The target is a transcriptional regulator from Pasteurellaceae, possibly just one domain of it.

Target sequence: MALNHAKGREEPPLPSNPKFRNLRFQTSPQELIAQVLKQEPSKWLSVKEITYQAMKLDGQEIEEVIPYKQSQTIACTLNYLKYKSLVEKCLIDNSQHWRLRTLEQG

The binder starts as an 85-residue miniprotein: SEESESKAEKEAIIARAFKLLLEAMSEADELEEENEDEVEELEEEIKKVFTTLYTAVDQGASLSTLKSIESKLKEILIKIKAVKQ

Predicted structure:
């Protein structure tokens, strides 16, 4: 029986694996970024805003200040995606902003 | 053209470098507290190479500089995996 796919009480879901307590995100950062940016595809979002929304989607509690490790992971993932031609960036008010790349056919 | 090939090569290295950096952060996060001194050193190396890569990309670094950063990231990953064993 596949974990977390079963219905009913035949087998209880596995508890959270303790080794994942140090993970910055439970879900793939790429998938979280895609979800955040797809909500308003024409809107430019800062790393801070994307990190906040990604953590919210990931079910994390959000403090007053975005944690360094989560922000670092989002920034690195955005840059990776940029050089894979999936997102684009623009400097707005001295802060890098991001959105999904608009696909064009030449 | 040589300009298009150089740009494409740089972009491929940059993509690989950020992917290696993400992998290093993930692997380091799994290290046990019993390796406290080694973990602290590795996390400091990760912070330094993150800053180096980010700055290099922003400033339009040379191909050789980008290759050096990629090699450093591979070395960091080897160190992290050695600690996990």
């Amino acid at each position: 029986m596949a974990l977390n796919h079963a219905k009913g009480r035949e087998e209880p879901p596995l508890p959270s694996n303790p080794k994942f307590r140090n993970l910055r995100f439970q879900t793939s950062p790429q998938e979280l970024i895609a979800q955040v940016l797809k909500q308003e595809p024409s809107k430019w979002l800062s790393v801070k805003e994307i990190t906040y929304q990604a953590m919210k989607l990931d079910g994390q509690e959000i403090e007053e200040v975005i944690p360094y490790k989560q922000s670092q992971t989002i920034a690195c993932t955005l840059n990776y995606l940029k050089y894979k031609s999936l997102v684009e960036k623009c400097l707005i008010d001295n802060s890098q902003h991001w959105r999904l790349r608009t696909l064009e056919q030449g | 053209s040589e300009e298009s090939e150089s740009k494409a090569e740089k972009e491929a290295i940059i993509a690989r470098a950020f992917k290696l950096l993400l992998e290093a952060m993930s692997e380091a996060d799994e290290l046990e507290e019993e390796n406290e001194d080694e973990v602290e050193e590795l996390e400091e190396e990760i912070k330094k190479v993150f800053t180096t890569l980010y700055t290099a990309v922003d400033q339009g670094a040379s191909l050789s500089t980008l290759k050096s950063i990629e090699s450093k990231l591979k070395e960091i990953l080897i160190k992290i995996k050695a600690v996990k064993q």

The site centers on a helical stretch of the target from Y68 to K84, with small C76 in the middle and aromatic Y80 and Y83 toward one end. At the other end, target K69 and a loop carrying R24 offer positive charge.

All structures and binding effects here are computed rather than measured, and may be mistaken. Each candidate makes substitutions in the parent sequence, meaning the best binder so far, and they carry forward only if it scores above that parent.

## Candidate 1

Binder F18 rests against target C76, N79 and Y80, and binder L22 against target T73, C76 and T77. What do F18->W and L22->Q, both in helix 1, do?

Prediction: The candidate scores far below the parent sequence. W18 adds target Y83, but binder E11 and V57 lose it, and Q22 only grazes the target. Lost nonpolar packing at position 22 is one plausible cause.

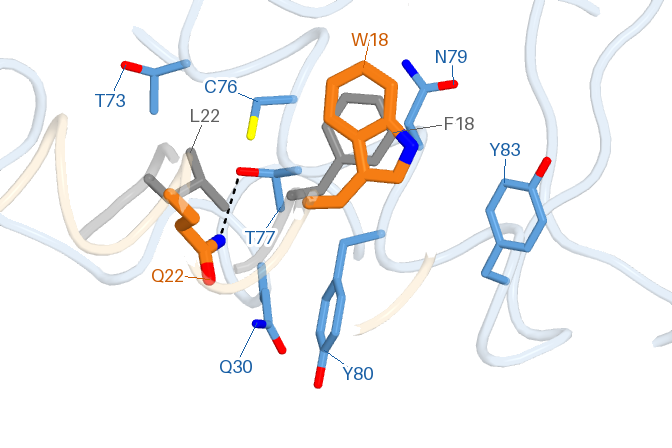
F18->W and L22->Q, with old side chains gray, new ones orange, and target Q30, T73, C76, T77, N79, Y80 and Y83 blue. These views use one predicted model apiece and draw its polar contacts as dashes; the description keeps to bonds found in a majority of the models.

## Candidate 2

In helix 1, binder D29 forms salt bridges with target R24 and K69; in helix 2, binder V57 touches target Y83. How do D29->L and V57->I fare?

Prediction: A much weaker binder is expected. It cannot be placed reliably on the target, so contacts offer no explanation, though leucine may suit those charged neighbors poorly.

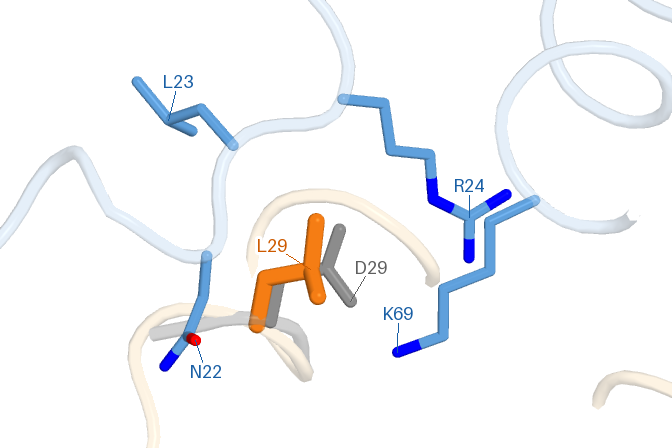
D29->L, overlaid on the parent's pose, with target N22, L23, R24 and K69.

## Candidate 3

Binder D29 pairs with target R24 and K69, and binder E43, in helix 2, shares K69. What follows from D29->E and E43->W?

Prediction: Computed binding is far weaker. E29 bridges only to target R24, while W43 lies against R24 and K69. Disturbed charge pairing may contribute, although binder E32 picks up target K69.

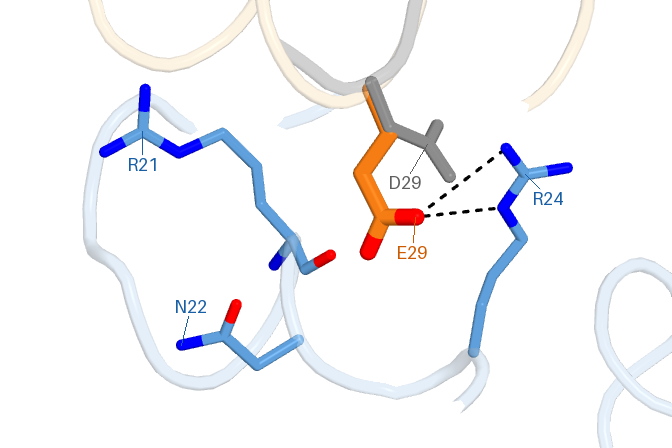
D29->E, with the parent overlaid on the new pose, beside target R21, N22 and R24.

## Candidate 4

Binder F18 contacts target C76, N79 and Y80, while binder F50, in helix 2, covers target Q72 and C76. What happens with F18->Y and F50->I?

Prediction: This pair scores below the parent sequence. Y18 keeps the same partners, but I50 loses target C76, the binder shifts, and its K19 leaves target Y80. Branched isoleucine may fit the ring's space poorly.

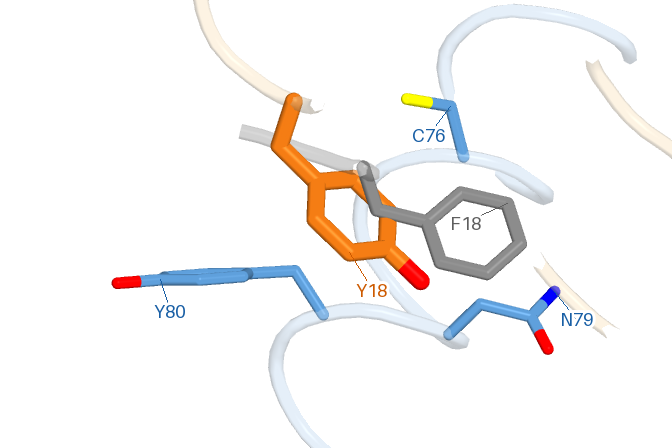
F18->Y beside target C76, N79 and Y80.

## Candidate 5

Binder A15, in helix 1, skims target Y80, Y83 and K84, and binder K47, in helix 2, leans on target Y68. How do A15->K and K47->R compare?

Prediction: Modelled binding is weaker. R47 retains target Y68, K15 meets target Y80, and binder D58 pairs with target K89. However, binder K19, L22 and F50 each lose a contact, suggesting that the longer side chains unsettle nearby packing.

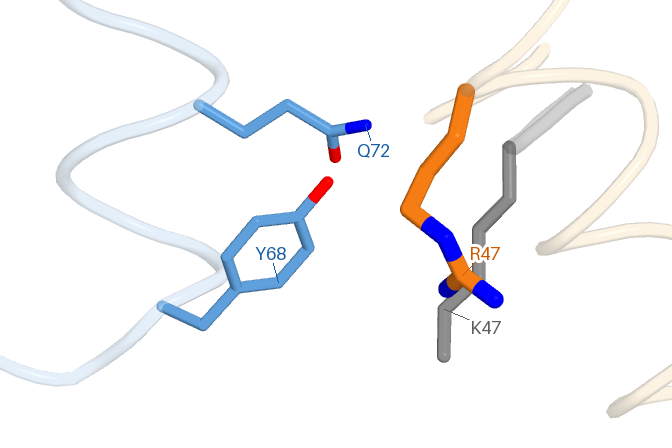
K47->R with target Y68 and Q72.

## Candidate 6

Binder L21 and L22 both touch target C76, with L22 also reaching target T73 and T77. What is the effect of L21->M and L22->S?

Prediction: This is expected to be a far weaker binder. M21 stays on target C76, but S22 hardly reaches the surface. As with glutamine earlier, a polar residue seems a poor replacement for L22.

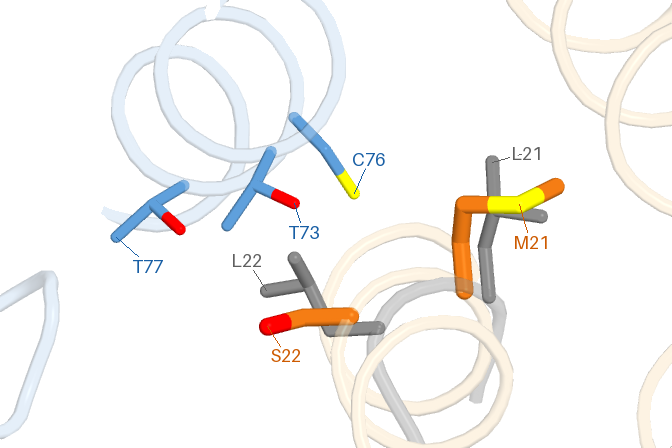
L22->S and L21->M near target T73, C76 and T77.

## Candidate 7

Binder F18 sits on target C76, N79 and Y80, whereas binder E36, in helix 2, has no lasting target contact. What comes of F18->Y with E36->P?

Prediction: The candidate scores above the parent sequence and replaces it. Y18 adds target Y83, and binder E32 gains a salt bridge to target K69. Broader aromatic packing may help, or P36, still off the interface, may reshape its helix; neither effect is isolated.

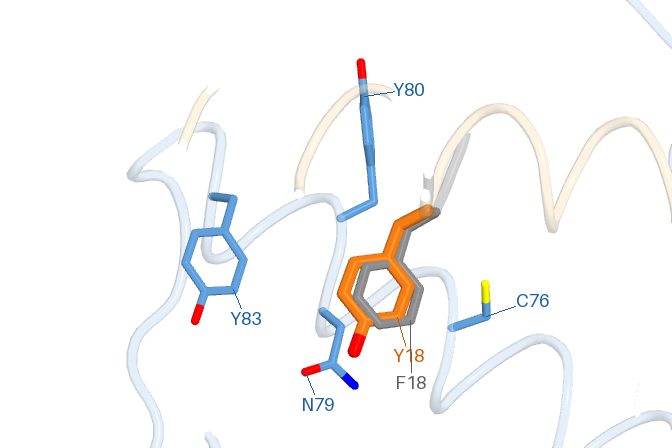
F18->Y among target C76, N79, Y80 and Y83.

## Candidate 8

Binder M25, in helix 1, spans target R24, Q72 and C76. Binder D29 now touches target L23 and pairs with R24. What do M25->L and D29->E change?

Prediction: Computed binding is much weaker. Although E29 bridges to target R24 and K69, L25 loses target C76. Methionine's reach may matter more than an added charge pair.

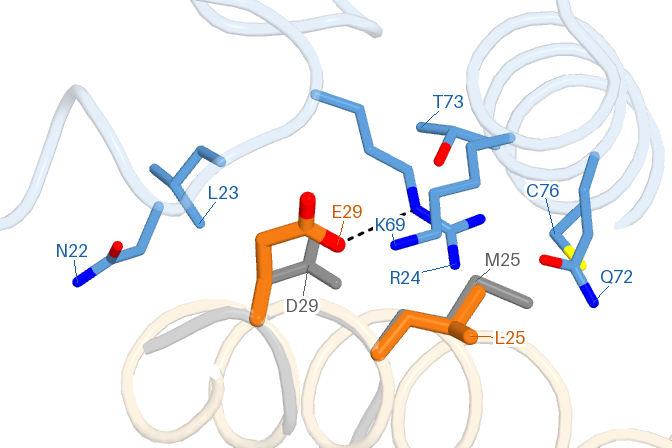
D29->E and M25->L, with the parent overlaid on the new pose, near target N22, L23, R24, K69, Q72, T73 and C76.

## Candidate 9

Binder M25 and F50 share target Q72 and C76, and also touch target R24 and A75, respectively. What results from M25->S and F50->S?

Prediction: The variant scores far below its parent. S25 only brushes the target, and S50 makes no persistent contact. Serines are probably too small to cover the site's center.

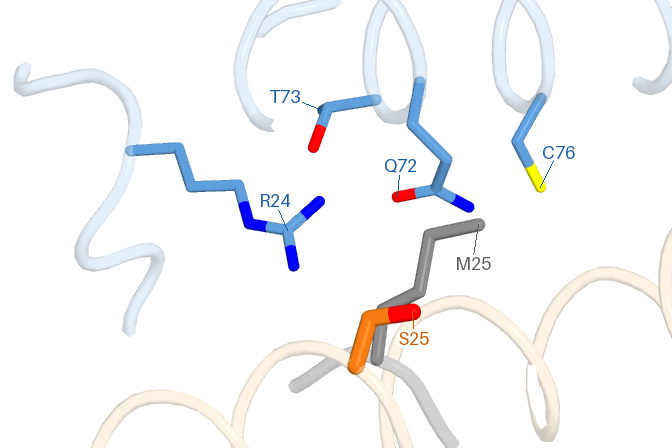
M25->S with target R24, Q72, T73 and C76.

## Candidate 10

Binder Y18 covers target C76, N79, Y80 and Y83, while binder E30 grazes target R21 and L23. How does the complex respond to Y18->K and E30->Y?

Prediction: Binding is expected to be far weaker, and no dependable arrangement emerges. Placing a charge where a ring was packed is a likely cause, but there are no contacts to confirm it.

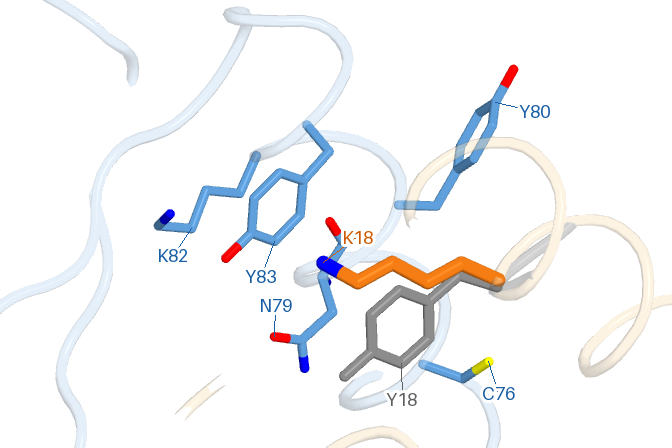
Y18->K, overlaid on the parent's pose, with target C76, N79, Y80, K82 and Y83.

## Candidate 11

Binder A15 lightly touches target Y80, Y83 and K84, and binder D29 pairs with target R24. What do the rings introduced by A15->Y and D29->F do?

Prediction: The design scores far below the parent sequence. Y15 settles against alanine's neighbors and F29 against target N22, L23, R24 and K69, while binder V57 loses target Y83. Covering charged groups with a nonpolar ring may cost more than the packing returns.

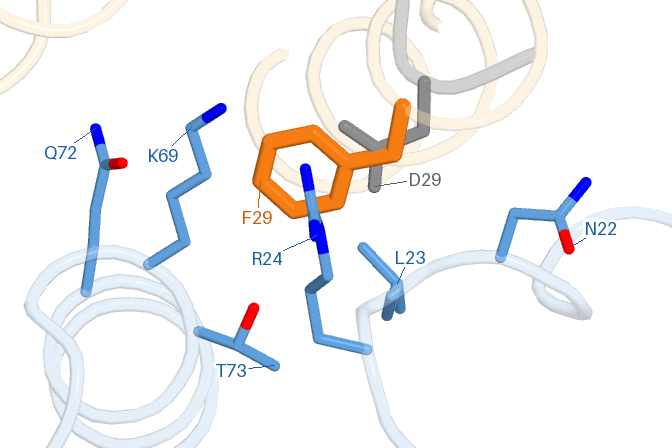
D29->F amid target N22, L23, R24, K69, Q72 and T73.

## Candidate 12

Binder L21 touches target C76, and binder S26, also in helix 1, hydrogen-bonds to the backbone of target R21. Where do L21->M and S26->E lead?

Prediction: A weaker binder is expected. M21 keeps target C76, but E26 finds no stable partner, so the unreplaced hydrogen bond may account for the decline.

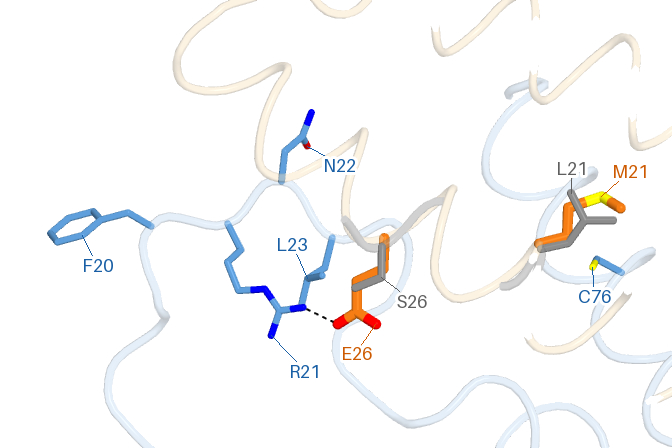
S26->E and L21->M with target F20, R21, N22, L23 and C76.

## Candidate 13

Binder D29 and E43 form salt bridges with target R24 and K69, respectively. What happens after D29->K and E43->V?

Prediction: Modelled binding is much weaker, and the binder's placement is uncertain. Both acids are gone, and lysine plausibly repels this positive patch.

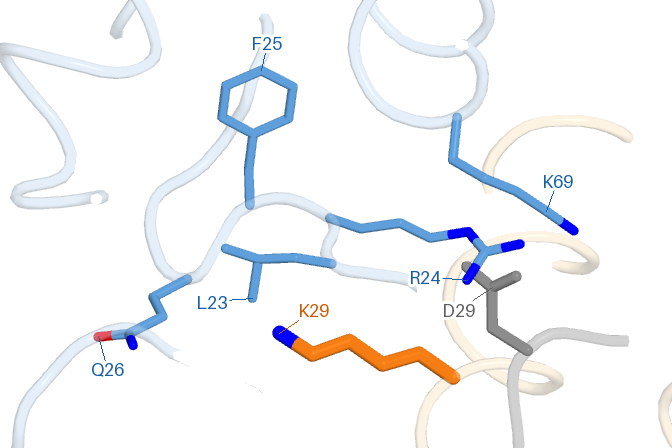
D29->K near target L23, R24, F25, Q26 and K69.

## Candidate 14

Binder Y18 meets target C76, N79, Y80 and Y83, and binder F50 meets target Q72, A75 and C76. How do Y18->F and F50->L perform?

Prediction: The candidate scores about level with the parent sequence, which is retained. F18 keeps tyrosine's partners, while L50 holds only target Q72. Binder L22 and D29 gain contacts as binder E43 and K47 lose theirs, so the changes may cancel.

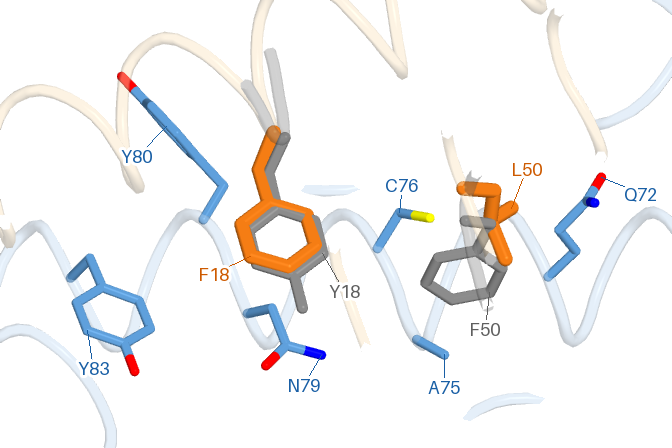
Y18->F and F50->L with target Q72, A75, C76, N79, Y80 and Y83.

## Candidate 15

Binder D29 pairs with target R24, and binder E43 with target K69. What is the result of D29->S and E43->T?

Prediction: Computed binding is weaker. S29 hydrogen-bonds to target R24, but T43 has no lasting contact. That bond probably only partly replaces the lost salt bridges.

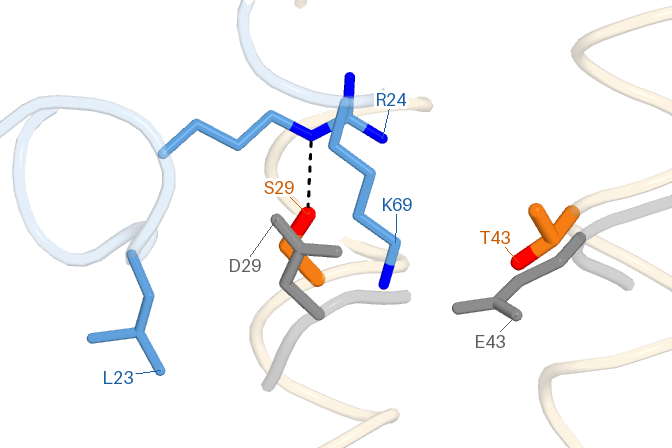
D29->S and E43->T beside target L23, R24 and K69.

## Candidate 16

Binder S26 bonds to the backbone of target R21, and binder D29 touches target L23 and pairs with R24. What do S26->Y and D29->Q bring?

Prediction: This is expected to be a stronger binder, and it becomes the parent sequence. Y26 nestles against target R24, P29 and T73 and hydrogen-bonds to the backbone of target F25. Q29 touches target L23 and R24, bonding to the latter's backbone, and binder A15 gains target Y80. Together, the packing and backbone bonds appear to outweigh the lost salt bridge.

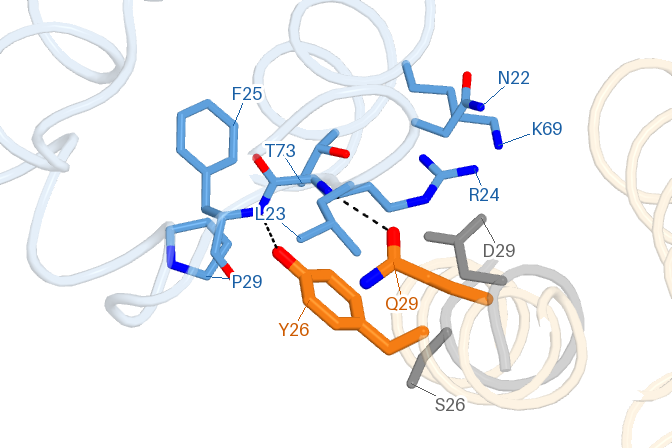
D29->Q and S26->Y with target N22, L23, R24, F25, P29, K69 and T73.

## Candidate 17

Binder A15 now rests on target Y80 and Y83, and binder F50 on target Q72, A75 and C76. How do A15->V and F50->Y fare?

Prediction: The pair scores far below the parent sequence. V15 keeps alanine's partners, but Y50 loses target A75 and binder Y18 loses target Y83. The added bulk may crowd the interface, even though binder E43 gains a salt bridge to target R24.

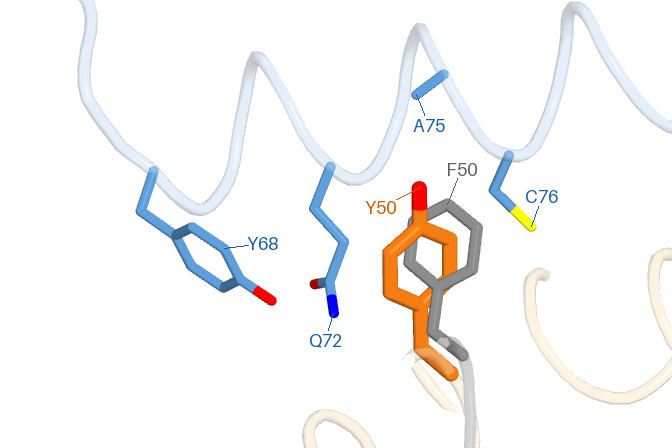
F50->Y near target Y68, Q72, A75 and C76.

## Candidate 18

Binder E11, in helix 1, lies against target Y83, and binder M25 across target R24, Q72 and C76. What follows from E11->A and M25->L?

Prediction: Modelled binding is weaker. A11 scarcely reaches target Y83, L25 again misses target C76, and binder Y18, E43 and F50 each lose a contact. Either shortened side chain could be loosening the fit.

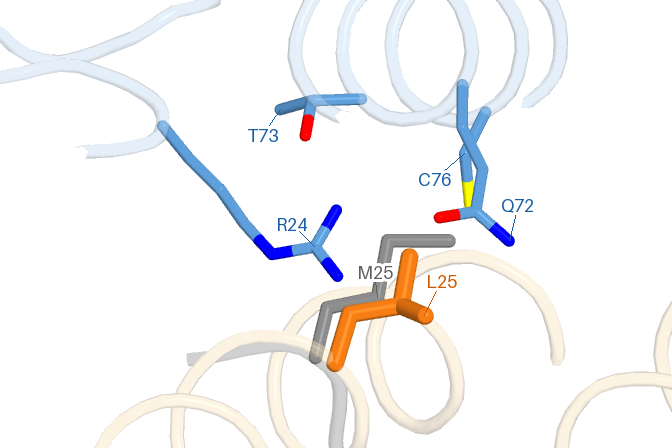
M25->L beside target R24, Q72, T73 and C76.

## Candidate 19

Binder Y18 contacts target C76, N79, Y80 and Y83, and binder K19 lies along target Y80. What do Y18->F and K19->L do?

Prediction: The candidate scores below the parent sequence. L19 keeps target Y80, while F18 loses target Y83. That loss may matter, but phenylalanine keeps the contact in candidate 14, so the missing hydroxyl alone is an uncertain explanation.

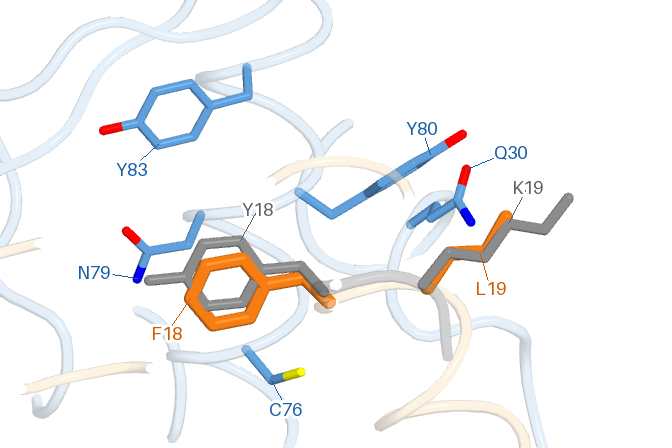
Y18->F and K19->L with target Q30, C76, N79, Y80 and Y83.

## The final design

The best design is candidate 16, which carries F18->Y, S26->Y, D29->Q and E36->P. It scores far above the starting binder, and its interface is predicted with confidence.

Final sequence: SEESESKAEKEAIIARAYKLLLEAMYEAQELEEENPDEVEELEEEIKKVFTTLYTAVDQGASLSTLKSIESKLKEILIKIKAVKQ

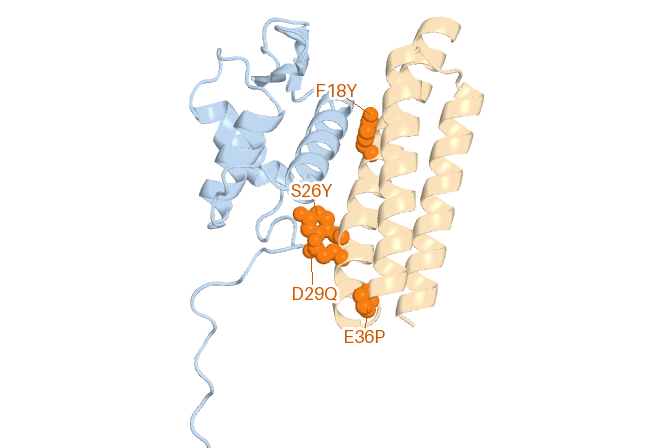
The final complex, with the target pale blue, the binder pale orange, and side chains that differ from the start as orange spheres.

Because substitutions come in pairs, preferences at single positions are inferences. At the center, the predictions favor nonpolar cover around target C76 from binder L21, L22, M25 and F50. Toward target Y80 and Y83, they favor tyrosine at binder position 18, with phenylalanine sometimes tolerated, supported by small A15 and by E11, I14, K19 and V57. At the target's R24 loop, they favor binder Y26 with Q29, side chains that both pack and hydrogen-bond to backbone. Binder E43 supplies an acid for target K69, and binder K47 a long side chain for target Y68.

The predictions disfavor designs with polar residues at binder position 22, shorter ones at 25, larger ones at 15, lysine at 18, or nonpolar or positive ones at 29. At position 50, leucine is the only replacement tried that appears without a predicted loss in binding.